A tyrosine on one strand of the target, a 2Fe-2S ferredoxin from Zoogloeaceae, was the most distinctive residue of the binding site: it offered both an aromatic ring and a hydrogen-bonding hydroxyl to the sheet of a 94-residue minibinder. Nothing described here was measured, and every structure and every effect on binding was a computed prediction.

Target sequence: MAKPEKHVFVCSHIHPPELGRPSCGACGGKDVAGAFYQQLKERELLGRFAITRTGCLGACSAGPVALVYPEGLMYGKLKPEDVATIIDEHLLGNQPVERLKVSAEVWG

Starting binder sequence: GDKDFRVISDIEYSVRKKKGKYRVLFLQYFEYKGNVYSALLRVDVKKGKIIPTLVGYHNFEYDDYKDVMKLYKKSKHFKKFEKISLKILKKILN

Here is the predicted structure of the unmutated complex.
């Protein structure tokens, strides 16, 4: 398989609860990653686009976050219902979904 | 062994800077036994210390991903990926 055209990295890191720190996994990062995988699979887009779950990307307070390459931009506060929009507009249409982007203070 | 791995991409990266701290996420693709894998290296710069951490750990397509990443982390290819990423980081910090 060749390098994907675009690659989505979704943070699904979970801190132990006793640490009291926010984590993307505690805020639904696994569900967002699963939605990306399922929809890309159903639409036969795996191979063109890739989805990977990661450990902490350092933006868990804005979580769930997704980092998209090659652009290097980050989406935040993601819900599974946002996934279809990102696939259609950004991955297929090359138009970043501006309303979902984290602020430059978080990533930029 | 090292010869089972083939690097298939340049290094891509993205940068976060906040309050004098840097985090850079470096990405490189490699092939292992006919399958394509990704290495995502997070490098933190705190109080003059540079702390690299490999944070890409699960794709949905390969059951062996963690085992392959353990082997890759020991390889000369990872050492080179890390070395070049740190050189890029030094340019970013300047």

In the starting model, this tyrosine, target Tyr69, formed hydrogen bonds with binder Ser14 and the backbone of binder Leu25. Together with target Phe9, it also made an aromatic surface for binder Leu27 and Leu40. On one side, binder Tyr29 met target Lys3, Pro4 and His7. On the other, binder Arg16 reached Val106 and Trp107 in the target's C-terminal loop. A binder loop spanning Val55 to Phe60 ran along target residues 51 to 55 and ended against a helix. Each variant was made from, and compared with, the best design available at that point, termed the working design.

Incorporating Phe60→Tyr into the binder was predicted to leave affinity about the same. The phenylalanine had rested between Ala33 and Tyr37 of the target helix and Ile51 and Arg53 of the adjacent strand. Tyrosine kept these partners except for Ala33. The retained aromatic ring probably did most of the work, while the added hydroxyl found no hydrogen-bond partner on the target. The substitution was not adopted.

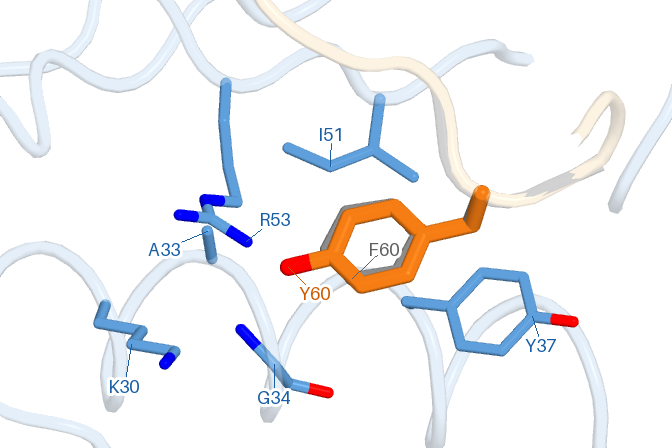
Binder Phe60→Tyr, with the old side chain in gray, the new one in orange, and target residues including Ala33, Tyr37, Ile51 and Arg53 in blue. Only one of the repeated predictions is pictured each time, with dashes for its possible hydrogen bonds; the text goes by what most predictions agree on, which may be fewer bonds.

With Val55→Tyr, in the same binder loop, predicted affinity for the target worsened. Valine had formed a main-chain hydrogen bond with target Gly55, whereas tyrosine merely lay against that residue. Binder Arg42 also lost contact with target Leu57, and binder Phe60 with target Ala33, although binder Arg23 gained a hydrogen bond to the Leu57 backbone. The bulky ring may have shifted the loop enough to spoil its backbone pairing. Valine was retained.

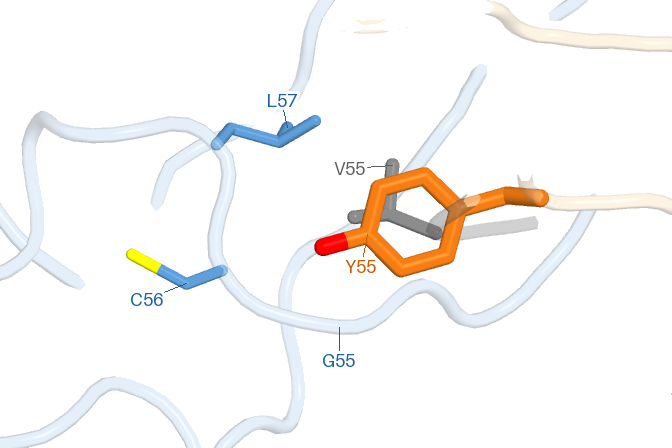
Binder Val55→Tyr beside target Gly55, Cys56 and Leu57.

Arg42→Glu, on the fourth strand, made the binder bind less well in the prediction. Arginine had donated a hydrogen bond to the backbone of target Cys56 and lain along Leu57, but glutamate only grazed Cys56. Nearby, binder Arg23 moved its hydrogen bond from the backbone of target Gly58 to that of Leu57, and binder Leu25 lost contact with Leu57. A shorter, negatively charged side chain cannot donate to a backbone carbonyl, which plausibly explained the decline. Arg42 stayed in the working design.

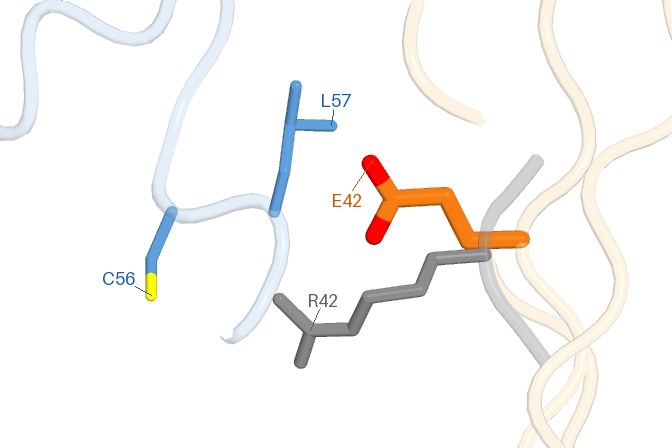
Binder Arg42→Glu with target Cys56 and Leu57.

Introducing Leu27→Met on the binder's third strand reduced the computed affinity. Methionine touched target Phe9 and Tyr69 just as leucine had, so its own contacts did not explain the result. Farther away, binder Arg16 lost its hydrogen bond and packing with target Val106, and binder Ser14 parted from target Trp107, while binder Glu12 and Lys18 gained contacts with target Pro70 and Trp107, respectively. Branched leucine may have seated the sheet better than the more flexible methionine, and it was kept.

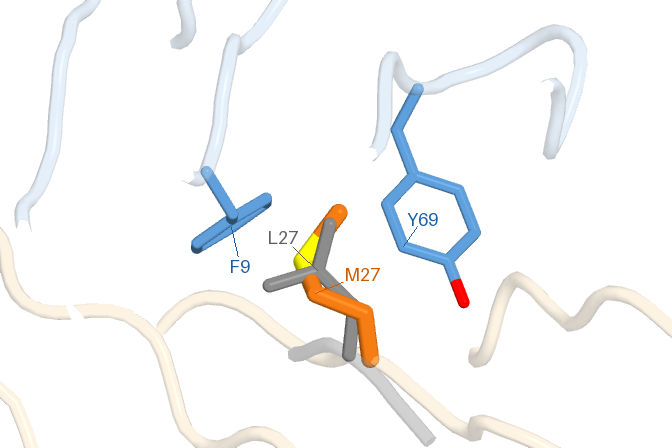
Binder Leu27→Met against target Phe9 and Tyr69.

For the combination Leu40→Lys + Tyr57→Phe + Phe60→Leu, modelled affinity worsened, and the binder adopted a different pose. Previously, Leu40 had covered target Phe9 and Tyr69, Tyr57 had leaned on target Thr54, and Phe60 had occupied the site beside the helix. In the new pose, neither Lys40 nor Phe57 held a consistent target contact, and Leu60 lay against target His7. Placing a charge on the aromatic surface was a plausible cause, but the effects of the three substitutions could not be separated. None was carried forward.

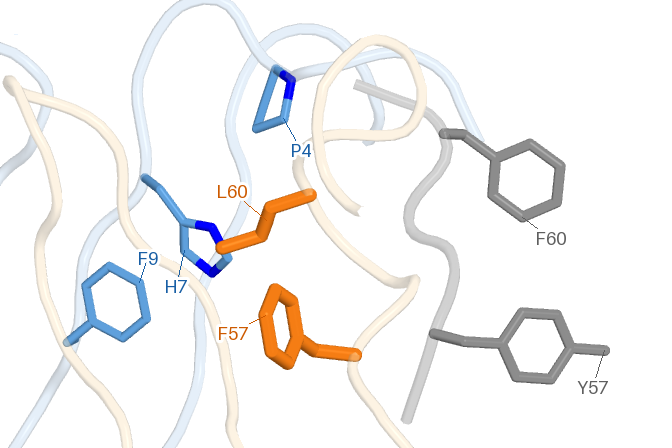
Binder Phe60→Leu and Tyr57→Phe near target Pro4, His7 and Phe9, with the old binder superimposed on the new pose.

The single substitution Leu40→Val gave a binder expected to bind the target more weakly. From its place on the fourth strand, valine still reached target Phe9 but no longer touched Tyr69. Because valine is also hydrophobic but is one carbon shorter, the result suggested that this position needed enough length to span both rings. The working design kept leucine.

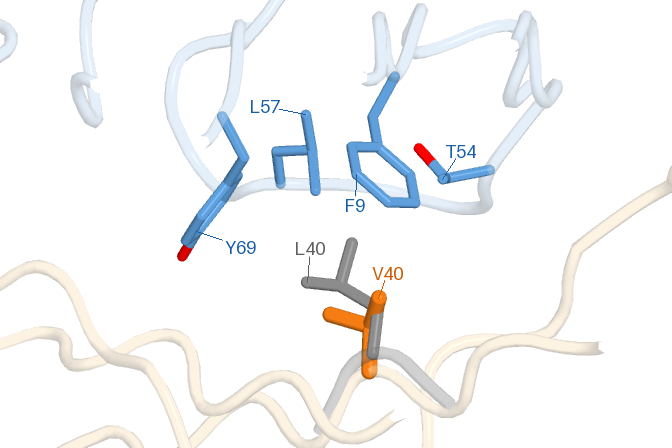
Binder Leu40→Val with target Phe9, Thr54, Leu57 and Tyr69.

Ser14→Asn, on the binder's second strand, made no appreciable difference to predicted binding. Asparagine preserved the hydrogen bond to target Tyr69 and the contact with Gly72, and it exchanged serine's contact with Trp107 for packing against Tyr69. Binder Lys18 also came to touch target Glu105. One small polar residue appeared able to stand in for another here, and serine was left in place.

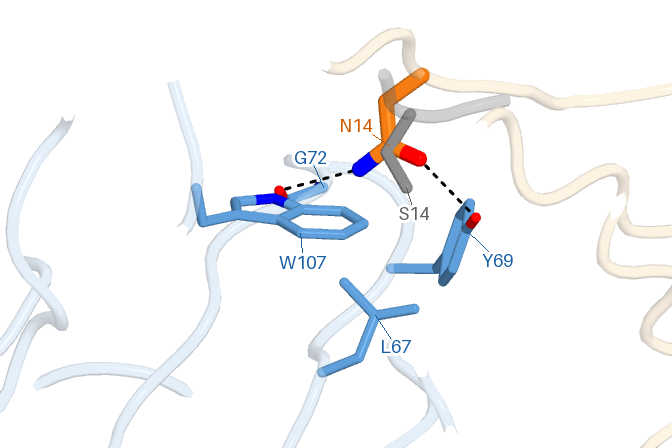
Binder Ser14→Asn among target Leu67, Tyr69, Gly72 and Trp107.

Incorporating Arg16→Leu, farther along that strand, left the computed affinity essentially unaltered. Arginine had formed hydrogen bonds to the backbones of target Gly58 and Val106 and rested against Val106 and Trp107, whereas leucine only brushed Met74 and Val106. Binder Ser14 and Leu25 lost contact with target Trp107, and Leu25 also with Leu57. In return, binder Lys18 met target Glu105 and Trp107, and binder Leu40 met target Leu67. Either these gains offset the losses or the arginine's hydrogen bonds had contributed little overall. The working design was unchanged.

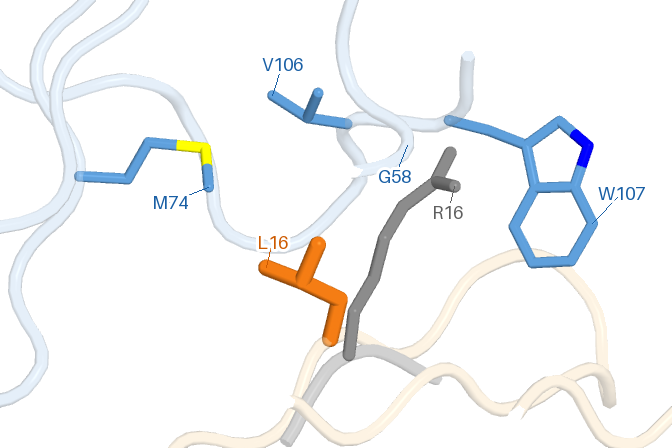
Binder Arg16→Leu with target Gly58, Met74, Val106 and Trp107.

After Leu25→Glu, on the binder's third strand, predicted affinity fell and the pose changed. Leucine had sat among target Leu57, Leu67 and Trp107, with its backbone hydrogen-bonded to Tyr69. Glutamate made no lasting contact with the target. Burying a carboxylate among nonpolar side chains strips it of water without supplying a partner, and this cost probably disfavored the original arrangement. The variant was discarded.

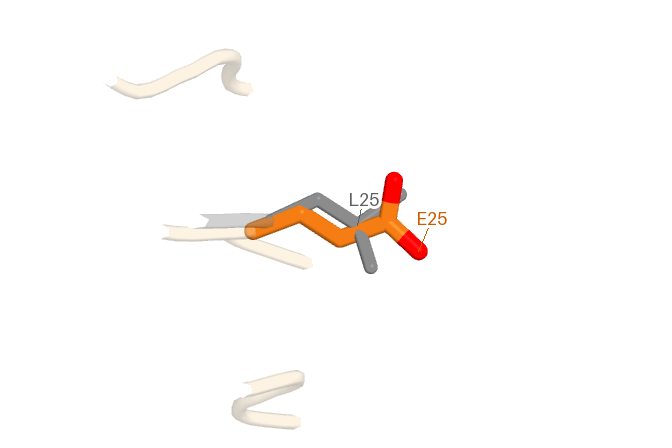
Binder Leu25→Glu, with the old binder superimposed on the new pose and no target residue near enough to be drawn.

Leu27→Trp made the binder's predicted binding far worse. No reliable arrangement of the complex emerged, so contacts could not be assigned to the tryptophan. Leucine had fitted against target Phe9 and Tyr69 in the middle of the interface, where an indole may simply have been too large. Taken with the methionine variant, this suggested that shape mattered at position 27 as well as hydrophobicity. Leucine was again retained.

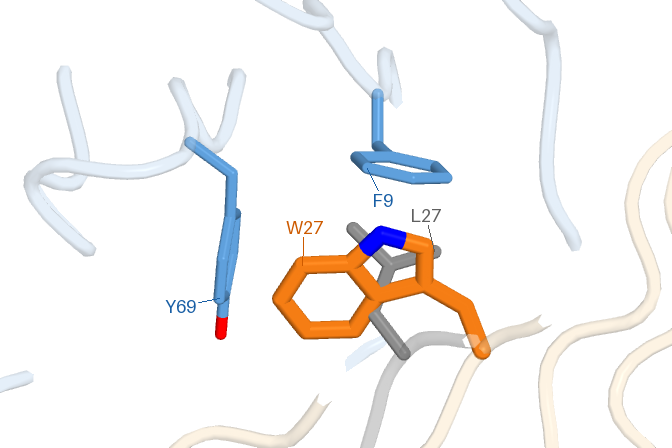
Binder Leu27→Trp with target Phe9 and Tyr69.

Introducing Tyr29→Phe on the binder's third strand was predicted to reduce affinity. Phenylalanine maintained the ring contacts with target Lys3, Pro4 and His7 but, lacking the hydroxyl, could not form the hydrogen bond to His7. With no other contact altered, that bond was the likely source of tyrosine's advantage. The substitution was not taken up.

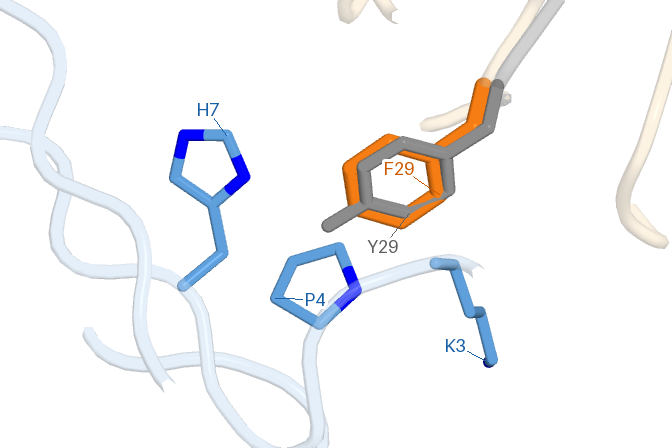
Binder Tyr29→Phe beside target Lys3, Pro4 and His7.

With Tyr29→Trp, modelled affinity for the target also worsened. Tryptophan lay against the same target residues as tyrosine and even formed a hydrogen bond to His7, so the contacts offered no direct explanation. The larger ring, with its differently placed donor, may have made these interactions with poorer geometry. An aromatic ring and a hydrogen bond were apparently not sufficient in themselves, and Tyr29 remained.

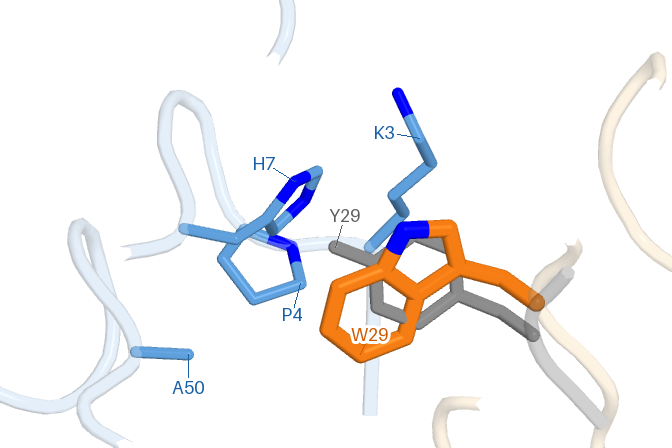
Binder Tyr29→Trp with target Lys3, Pro4, His7 and Ala50.

Ser38→Arg, on the fourth strand, yielded a binder predicted to bind far more weakly. Serine had made only glancing contact with target His7, Phe9 and Thr52, and the arginine variant could not be placed on the target with confidence. The serine probably occupied a confined space that could not accept a long, charged side chain; sparse contacts need not mean spare room. Serine was kept.

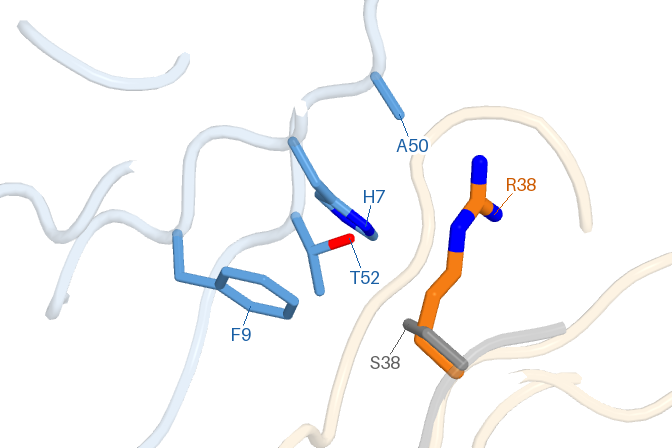
Binder Ser38→Arg near target His7, Phe9, Ala50 and Thr52.

Incorporating Arg16→Phe boosted the predicted affinity. The binder gave up arginine's hydrogen bonds to the backbones of target Gly58 and Val106, and the new ring settled among target Leu67, Met74, Ala104 and Trp107. Binder Lys18 and Lys21 gained contact with Trp107 as binder Ser14 and Leu25 lost it, and Leu25 also parted from target Leu57. Leucine at position 16 had only skimmed this nonpolar patch and brought no benefit, so the gain probably reflected the greater reach and broad face of the phenyl ring. This variant became the working design.

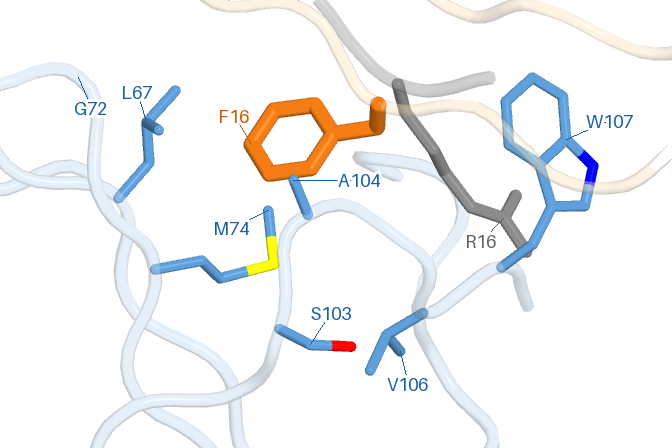
Binder Arg16→Phe among target residues including Leu67, Met74, Ala104, Val106 and Trp107.

When Tyr57→Gln was added to the binder carrying Phe16, computed affinity improved. Tyrosine had rested on target Thr54, whereas glutamine made only light contact with Phe9, Thr52, Arg53 and Thr54. These contacts did not account for the gain. One possibility was that a slimmer, more flexible side chain let the loop lie more comfortably along the target strand. Gln57 was carried forward with Phe16.

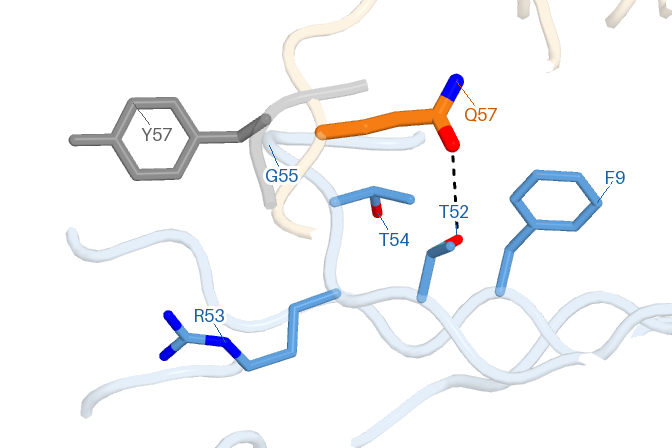
Binder Tyr57→Gln with target Phe9, Thr52, Arg53, Thr54 and Gly55.

Ser14→Ala + Gly56→Pro + His58→Glu made the binder bind better than the working design in the prediction. Alanine gave up serine's hydrogen bond to target Tyr69 but lay against that residue and still touched Gly72. Proline preserved glycine's main-chain hydrogen bond with target Gly55 and may have stiffened the loop. Glutamate kept the main-chain hydrogen bond with target Arg53 and formed a salt bridge to its side chain, where histidine had only rested against the residue. Binder Leu40 also regained contact with Tyr69. Charge pairing and loop rigidity were both plausible contributors, but no substitution was tested alone, so none could be credited individually. All three were adopted.

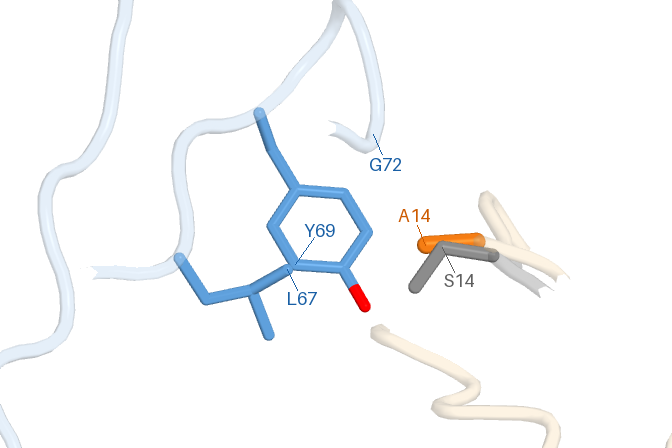
Binder Ser14→Ala beside target Leu67, Tyr69 and Gly72.

The best design overall therefore carried Ser14→Ala + Arg16→Phe + Gly56→Pro + Tyr57→Gln + His58→Glu. It was predicted to bind far better than the starting design, and its interface was modelled with confidence.

Final binder sequence: GDKDFRVISDIEYAVFKKKGKYRVLFLQYFEYKGNVYSALLRVDVKKGKIIPTLVPQENFEYDDYKDVMKLYKKSKHFKKFEKISLKILKKILN

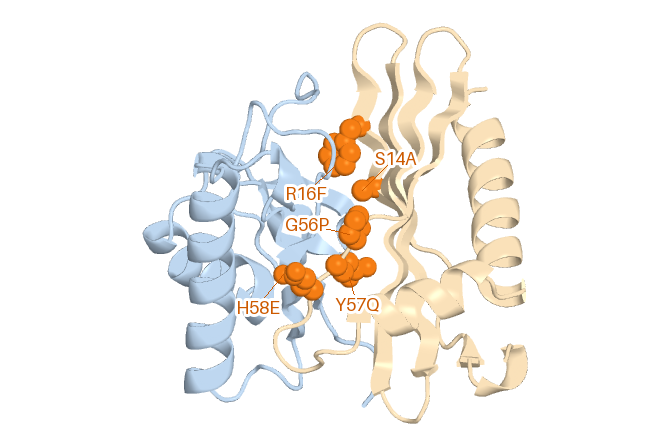
The whole final complex, with the target in pale blue, the binder in pale orange and the side chains that differ from the start as orange spheres.

Taken together, the predictions favored a binder sheet with a closely fitted hydrophobic center. Leucines at binder positions 27 and 40 covered target Phe9 and Tyr69, while leucine at 25 met target Leu67 and bonded to Tyr69 through its backbone. Aromatic binder residues flanked this center: phenylalanine at 16 against target Leu67 and Met74, tyrosine at 29 with its hydrogen bond to target His7, and phenylalanine at 60 beside target Tyr37 and Ile51, where tyrosine served about equally well. Compact side chains suited binder positions 14 and 38.

Toward the edge of the site, the predictions favored arginine at binder position 42, donating to the backbone of target Cys56, and a loop whose main chain paired with target Arg53 and Gly55. In the best design, that loop held valine at 55, proline at 56, glutamine at 57 and a glutamate at 58 facing Arg53, although the proline and glutamate were supported only as a group with Ala14. The predictions disfavored charge at binder positions 25 and 38, and possibly at 40, along with charge reversal at 42 and bulky rings at 27 or 55. They also disfavored seemingly conservative replacements of Leu27, Tyr29 and Leu40, where the particular length, shape and hydrogen-bonding group of the side chain appeared to matter.